# Substitutions in a minibinder against the HtrA protease/chaperone

The target was the HtrA protease/chaperone protein from Rubrobacteraceae.

Target sequence: MPSEVAWRVAGALEERGSVKRGYLGILSQPVHLPSAQSAGLGEGRGGLLVVGVEDGSPAGKGGMLLGDILVSLDATPVADTDELQALLTGGRVGREVPVDVVRGGELQTLRVTIGERG

Starting binder sequence: SPSPLRKIFLQFFQELKKHFPNEEVKKQVDEMEENVDDNAEEMFDKFEKILKKLKGESNSEEFKRLWHFFQIFKELLEDGDDDFRFFLYDF

A model of the two together, with the target as the first chain:
Amino acid sequence: MPSEVAWRVAGALEERGSVKRGYLGILSQPVHLPSAQSAGLGEGRGGLLVVGVEDGSPAGKGGMLLGDILVSLDATPVADTDELQALLTGGRVGREVPVDVVRGGELQTLRVTIGERG
Amino acid sequence: SPSPLRKIFLQFFQELKKHFPNEEVKKQVDEMEENVDDNAEEMFDKFEKILKKLKGESNSEEFKRLWHFFQIFKELLEDGDDDFRFFLYDF
């Protein structure tokens, strides 16, 4: 769950319109990956289970599917919603980035062009 | 608003009908759609029965993905009962 402090900082920046927000078009649920001990993931880290992909979204166009577990965006590990939120506020709108997912129990890398949250 | 689990199960149903378009699967899924409610455990039990029937019939990449996805959701239900376990986050 996002911390109250991180939420307040993100909200203040959004109100001033000084930060473009990245968009993937996924609905997610945080999960733990006890058997996903691949290189770069770190023992005990979580990921974001994709439980929905919006039609025509950046995620959909990039090949993300229901059941994927998002574990990395732009070569940076993602273990929870706070980490993904931070990466999407980091000026990546319009960039095609690698996205690592665990799909059917195997690690895969997709190419996703980050959209603008609108 | 629909519960988060209702949204997830409706997505499951669409994936099943898309990738396993036989009449028996469609009939079983349609019956579950008519009875979808907020009782997550009952919905998981019914969905698990459908997937177990399909497990002996398919080794497709689509089935492996859906089976793995379902196993993760089953684990989430078994990890304990926290009201926050089914909060869904848009990105």

All structures and binding outcomes described here were predicted computationally rather than measured.

## Design 1

With valine in place of Ile8, leucine in place of Phe69 and valine in place of Phe86, the binder's predicted affinity fell. In helix 1, the shorter Val8 lost contact with target Val51. Leu69, in helix 4, kept phenylalanine's partners, but the binder shifted and its Arg65 lost a hydrogen bond to the backbone of target Leu66. Smaller side chains may have seated the helices less well.

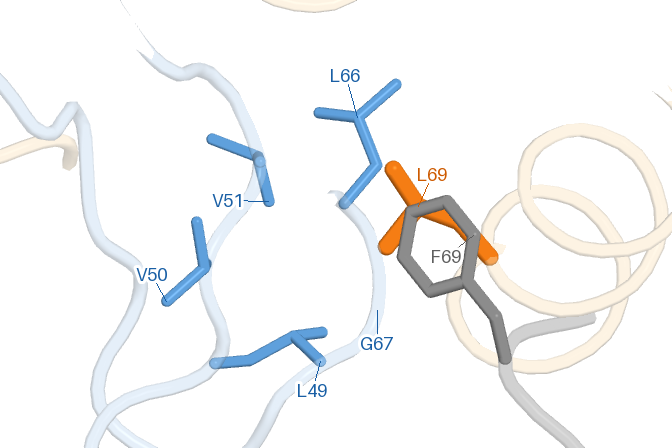
Leucine (orange) in place of binder Phe69 (gray), with target Leu49, Val51, Leu66 and Gly67 in blue. Dashes in these pictures mark polar contacts in a single prediction; some don't hold up in repeat predictions, and the text doesn't count them.

## Design 2

Methionine in place of Ile8 and histidine in place of Gln11, both in helix 1, were together predicted to be harmful. Met8 still met target Val51, while His11 left target Leu66 for Val53 and Glu54. Helix 4 lost contacts with target Arg103 and Gly105, perhaps outweighing histidine's new hydrogen bond.

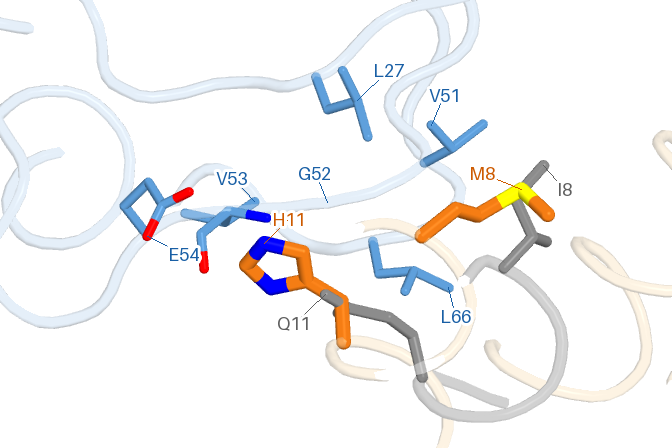
Histidine in place of Gln11 and methionine in place of Ile8, near target Val51, Val53 and Leu66.

## Design 3

Arginine in place of Phe73, isoleucine in place of Leu88 and tyrosine in place of Phe91 underperformed in silico. Arg73 in helix 4 and Tyr91 on the terminal strand added hydrogen bonds, while Ile88 in the intervening loop lost target Val51. Burying polar groups may have cost more than those bonds returned.

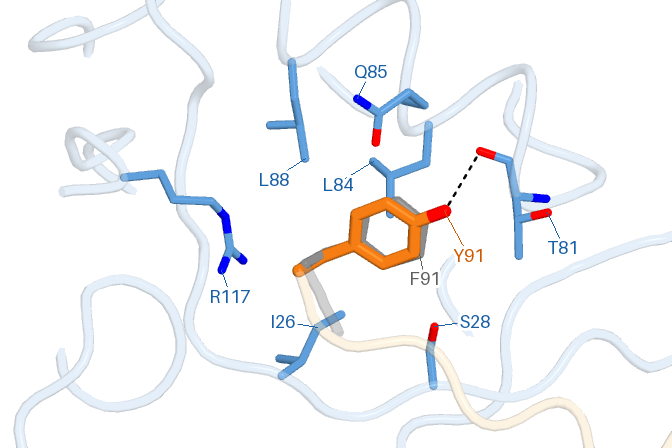
Tyrosine in place of Phe91, among target Thr81, Leu84, Gln85 and Leu88.

## Design 4

Tyrosine in place of Lys64, valine in place of Leu76 and methionine in place of Asp90 brought a large predicted loss. In helix 4, Tyr64 found no lasting partner and Val76 still reached target Val31; on the strand, Met90 lay against target Leu27. Binder His68 came away from target Gly104 and Gly105, but the contacts hardly explain so large a loss.

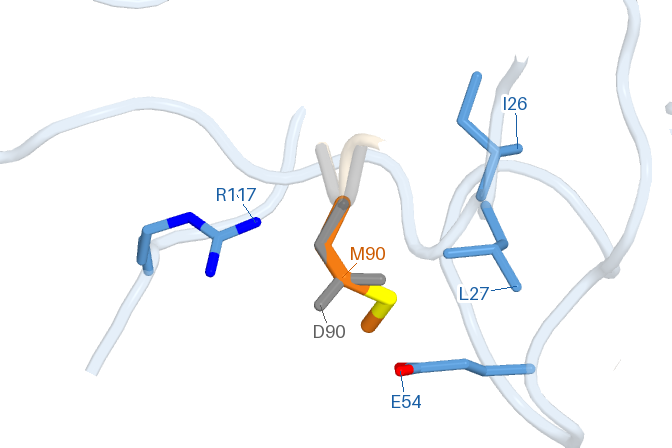
Methionine in place of Asp90, beside target Leu27 and Arg117.

## Design 5

With phenylalanine in place of His68 and histidine in place of Phe87, predicted affinity rose. In helix 4, Phe68 kept target Gly104 and Gly105 and added Gln37, Ile69 and Val102, a partly hydrophobic patch that plausibly suited a nonpolar ring. In the loop, the His87 backbone hydrogen-bonded to target Gln29. Either substitution could have been responsible, and both passed into the new parent.

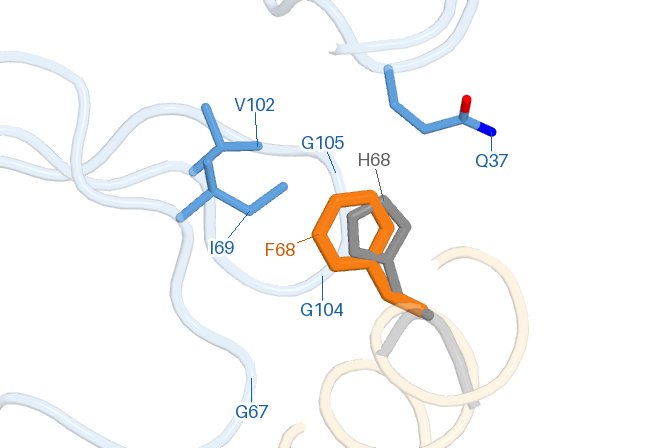
Phenylalanine in place of His68, with target Gln37, Ile69, Val102 and Gly104.

## Design 6

Leucine in place of Arg65 and asparagine in place of Tyr89 were predicted to be very harmful. No reliable binding arrangement emerged. In the parent, Arg65 tied helix 4 to the backbone of target Leu66, and Tyr89 on the strand covered target Pro30 and Thr81. Losing either the hydrogen-bond donor or the ring could have mattered.

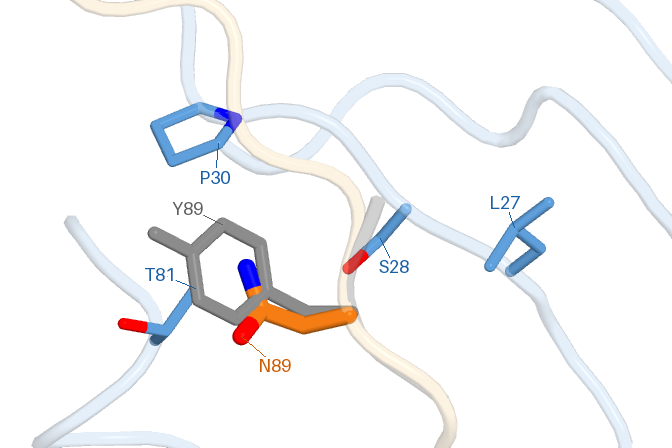
Asparagine in place of Tyr89, with target Ser28, Pro30 and Thr81.

## Design 7

Given valine in place of Arg65 and tryptophan in place of Phe91, predicted affinity fell sharply. Val65 retained target Leu65 but lost target Arg103 and the hydrogen bond to Leu66. Trp91 preserved the strand pairing and added contacts, while binder Phe68 lost target Ile69 and Val102. A loosened helix 4 seems a likely cause, though tryptophan's bulk may have contributed.

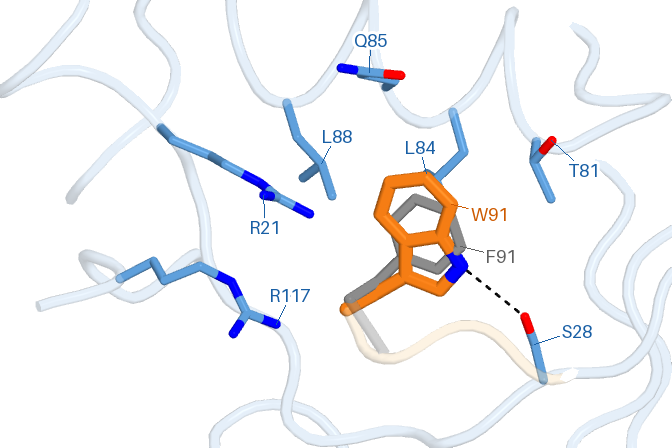
Tryptophan in place of Phe91, near target Ser28, Thr81 and Leu84.

## Design 8

Arginine in place of Lys7 and methionine in place of Phe91 left predicted affinity about level. Arg7 reached target Leu27 from helix 1. Met91 gave up target Gly25 and Thr81 but kept Leu84, Gln85 and Leu88, suggesting that this site did not require a ring. Neither substitution was retained.

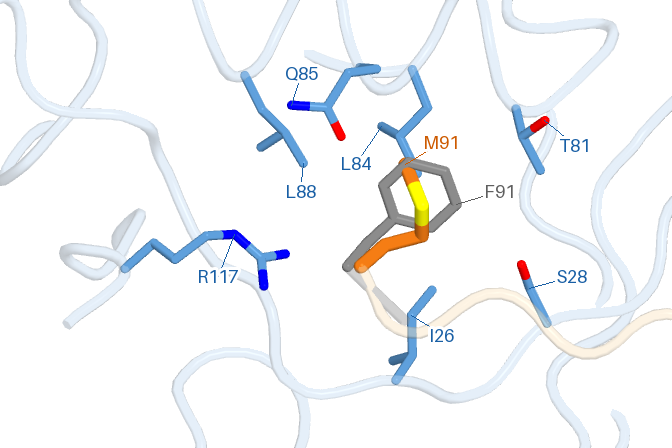
Methionine in place of Phe91, beside target Leu84, Gln85 and Leu88.

## Design 9

Leucine in place of Phe73, tyrosine in place of Glu75 and isoleucine in place of Phe91 outperformed the parent in silico. In helix 4, Leu73 only grazed target Leu49, but Tyr75 settled against target Pro34, which glutamate had scarcely reached. Aromatic rings often stack well on proline. Ile91 made fewer contacts than phenylalanine, yet still paired with target Gly25 and Ile26 and touched Thr81 and Leu84. All three were carried forward, their separate contributions unresolved.

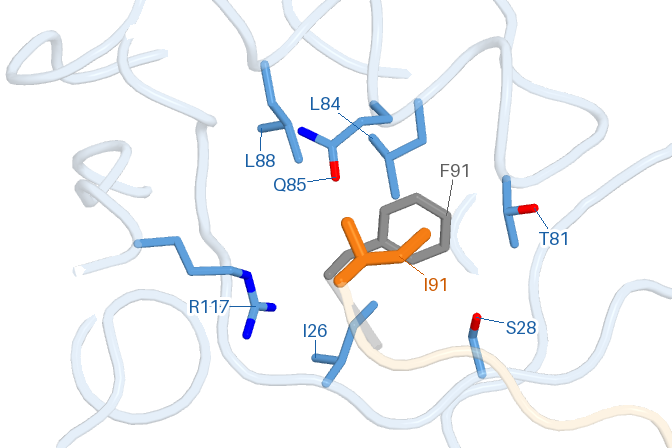
Isoleucine in place of Phe91, with target Ile26, Thr81 and Leu84.

## Design 10

Leucine in place of Phe69, alanine in place of Leu76 and methionine in place of Leu88 produced a steep predicted loss. Leu69 no longer reached target Val51, and Ala76 lost target Val31, whereas Met88 kept the loop's contacts. Trimming helix 4 probably left these hydrophobic strand residues poorly covered.

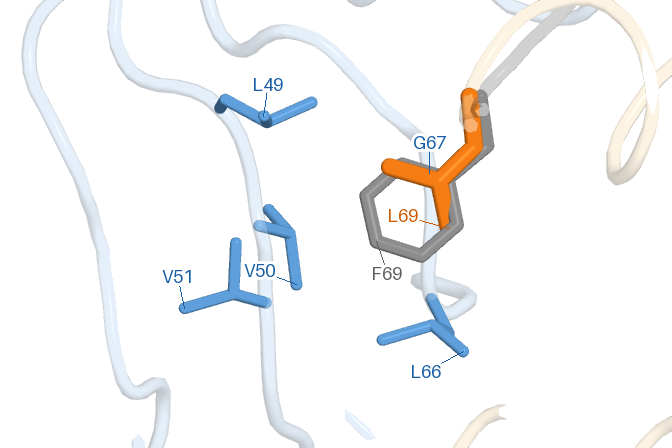
Leucine in place of Phe69, near target Leu49, Val51 and Leu66.

## Design 11

A design with asparagine in place of Arg65 and serines in place of Phe86 and His87 greatly underperformed in silico. The binder could not be placed with confidence. Small polar residues may have weakened both the hold of helix 4 around target Leu66 and the loop's packing against target Gln29.

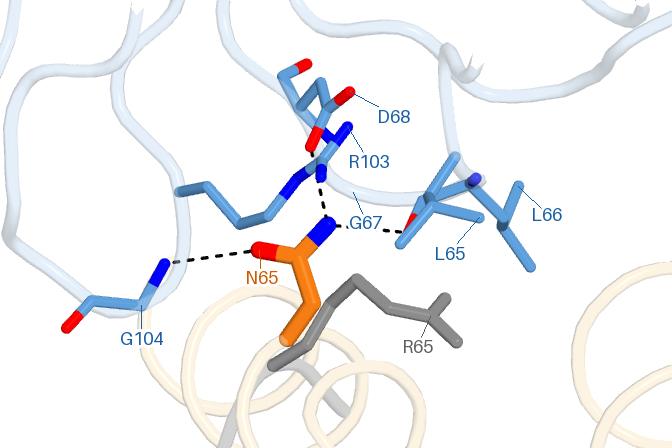
Asparagine in place of Arg65, with target Leu65, Leu66 and Arg103.

## Design 12

Aspartate in place of Trp67, valine in place of Ile72 and isoleucine in place of Leu88 were predicted to be harmless. In helix 4, position 67 had no persistent target contact either way, and Val72 still met target Leu49 and Ile69. Ile88 kept target Leu27 and Val51, so the hydrophobic packing appeared intact. The parent stayed unchanged.

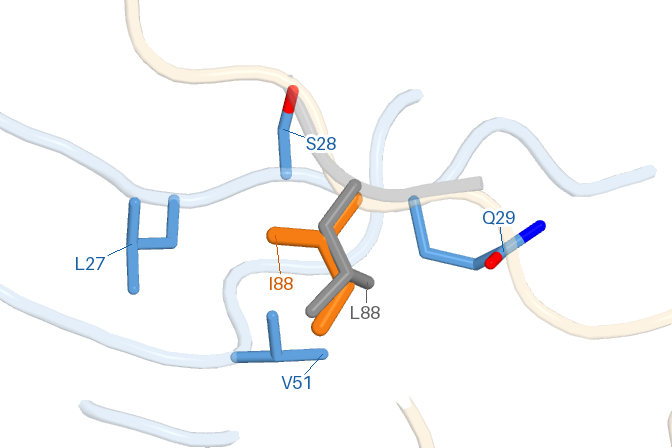
Isoleucine in place of binder Leu88, beside target Leu27 and Val51.

## Design 13

Asparagine in place of Gln11, lysine in place of Glu23 and valine in place of Ile72 yielded a predicted gain. Where glutamine had only brushed the surface, the shorter Asn11 hydrogen-bonded to the backbone of target Val51. Lys23 in helix 2 made no lasting contact, and Val72 kept the same partners. The new bond is a plausible cause, though it was not tested alone. This design became the parent.

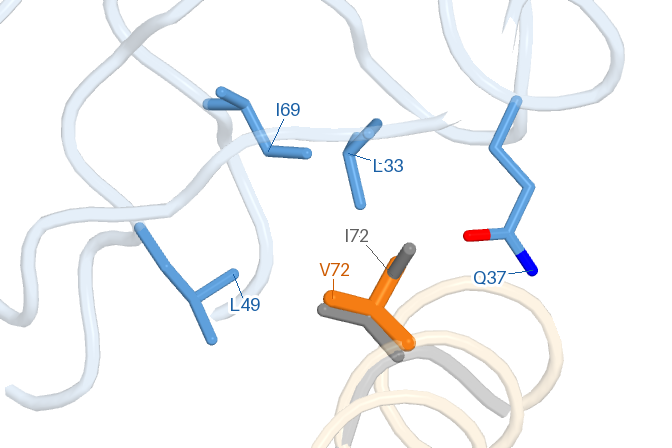
Valine in place of Ile72, with target Leu49 and Ile69.

## Design 14

With tryptophan in place of Arg65, asparagine in place of Tyr75 and tyrosine in place of Phe86, predicted affinity fell steeply. Trp65 kept the hydrogen bond to target Leu66 but lost target Leu65 and Arg103. Asn75 scarcely reached target Pro34, and binder residues 86 and 87 let go of target Gln29. The damage may have been spread across these sites.

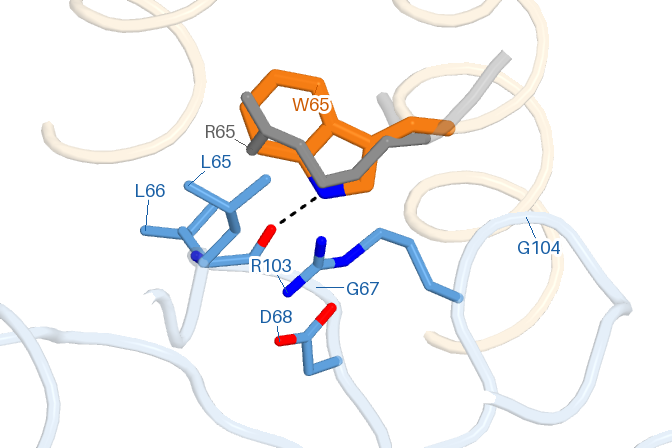
Tryptophan in place of Arg65, near target Leu65, Leu66 and Arg103.

## Design 15

Asparagine in place of Arg65, phenylalanine in place of Arg85 and isoleucine in place of Phe86 were predicted to be strongly harmful. Asn65 hydrogen-bonded to the backbones of target Leu66 and Gly104 but lost target Leu65. In the loop, Phe85 and Ile86 only skimmed target Gln29, where Phe86 had rested. Extra hydrogen bonding apparently did not make up for lost packing.

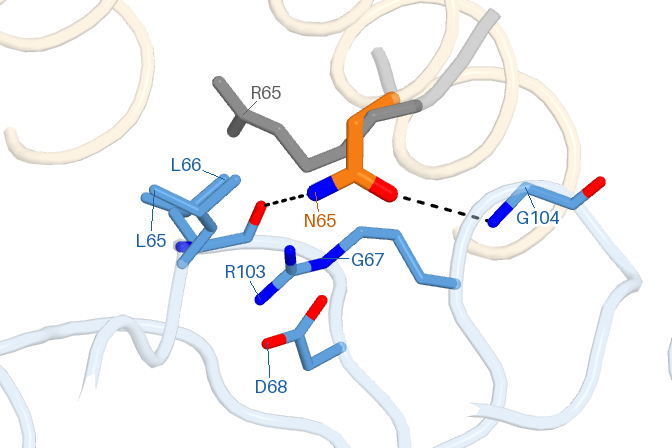
Asparagine in place of Arg65, beside target Leu66, Arg103 and Gly104.

## Design 16

Lysine in place of Leu76, isoleucine in place of Leu88 and glutamate in place of Asp90 roughly matched the parent in silico. Lys76 traded target Val31 for Gln29, and Ile88 preserved leucine's contacts. Glu90 formed a salt bridge with target Arg117 but approached target Glu54, so attraction and repulsion may have cancelled. The substitutions were not kept.

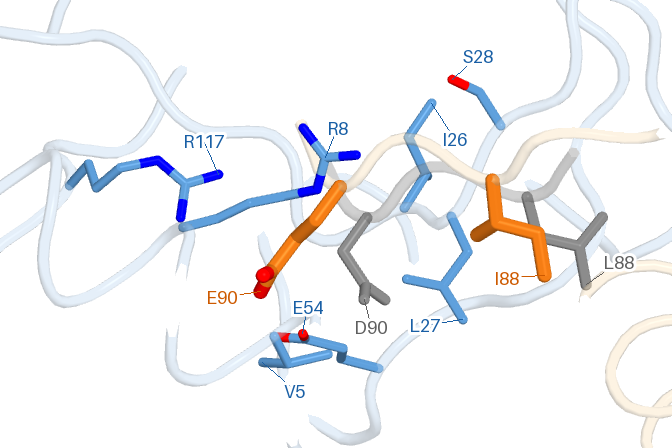
Isoleucine in place of binder Leu88 and glutamate in place of Asp90, with target Leu27, Glu54 and Arg117.

## Design 17

Isoleucine in place of Leu88 and histidine in place of Asp90 were predicted to be neutral. Ile88 again kept the same partners. His90 lay against target Leu27 and hydrogen-bonded to target Glu54, perhaps gaining little over contact with water. The parent was retained.

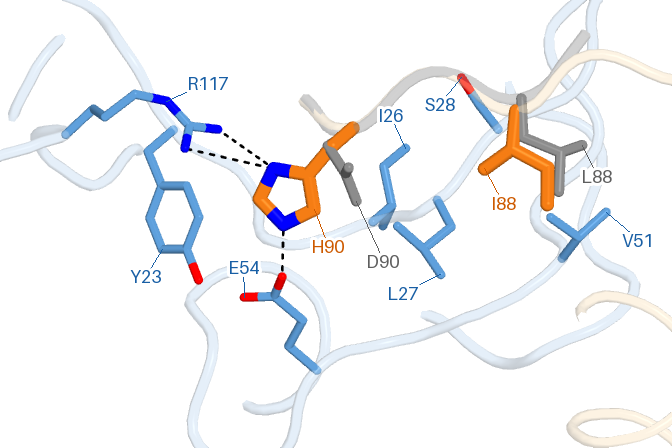
Isoleucine in place of binder Leu88 and histidine in place of Asp90, near target Leu27, Val51 and Glu54.

## What the target wants from a binder

Design 13 was the best overall, with predicted affinity far above that of the starting binder. It combined the substitutions of designs 5, 9 and 13, and its interface was modelled with confidence.

Final binder sequence: SPSPLRKIFLNFFQELKKHFPNKEVKKQVDEMEENVDDNAEEMFDKFEKILKKLKGESNSEEFKRLWFFFQVLKYLLEDGDDDFRFHLYDI

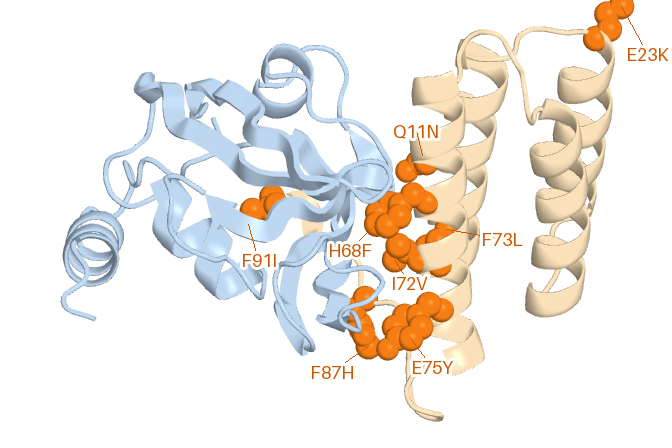
The final complex, with the target pale blue, the binder pale orange and side chains that differ from the start as orange spheres.

The predictions favored a largely hydrophobic face on helix 4: Phe68 against target Ile69 and Val102, Phe69 over target Leu49 and Val51, valine or isoleucine at 72, Tyr75 on target Pro34 and Leu76 on target Val31. Alongside it, they favored polar side chains that reach the target backbone, namely Asn11 and Arg65, whose long chain also supplied packing. Binder Ile8 helped cover target Val51.

In the binder's tail, they favored Phe86 and His87 at target Gln29, leucine or isoleucine at 88, and a strand paired with the target through Tyr89 and a moderately sized hydrophobic residue at 91. Binder position 90 tolerated glutamate and histidine without a predicted gain.

The predictions argued against replacing binder Arg65 or Phe86, or shrinking Phe69 or Leu76. Every such design underperformed, although each carried other substitutions too. Added hydrogen bonds generally brought no predicted benefit when existing packing was lost.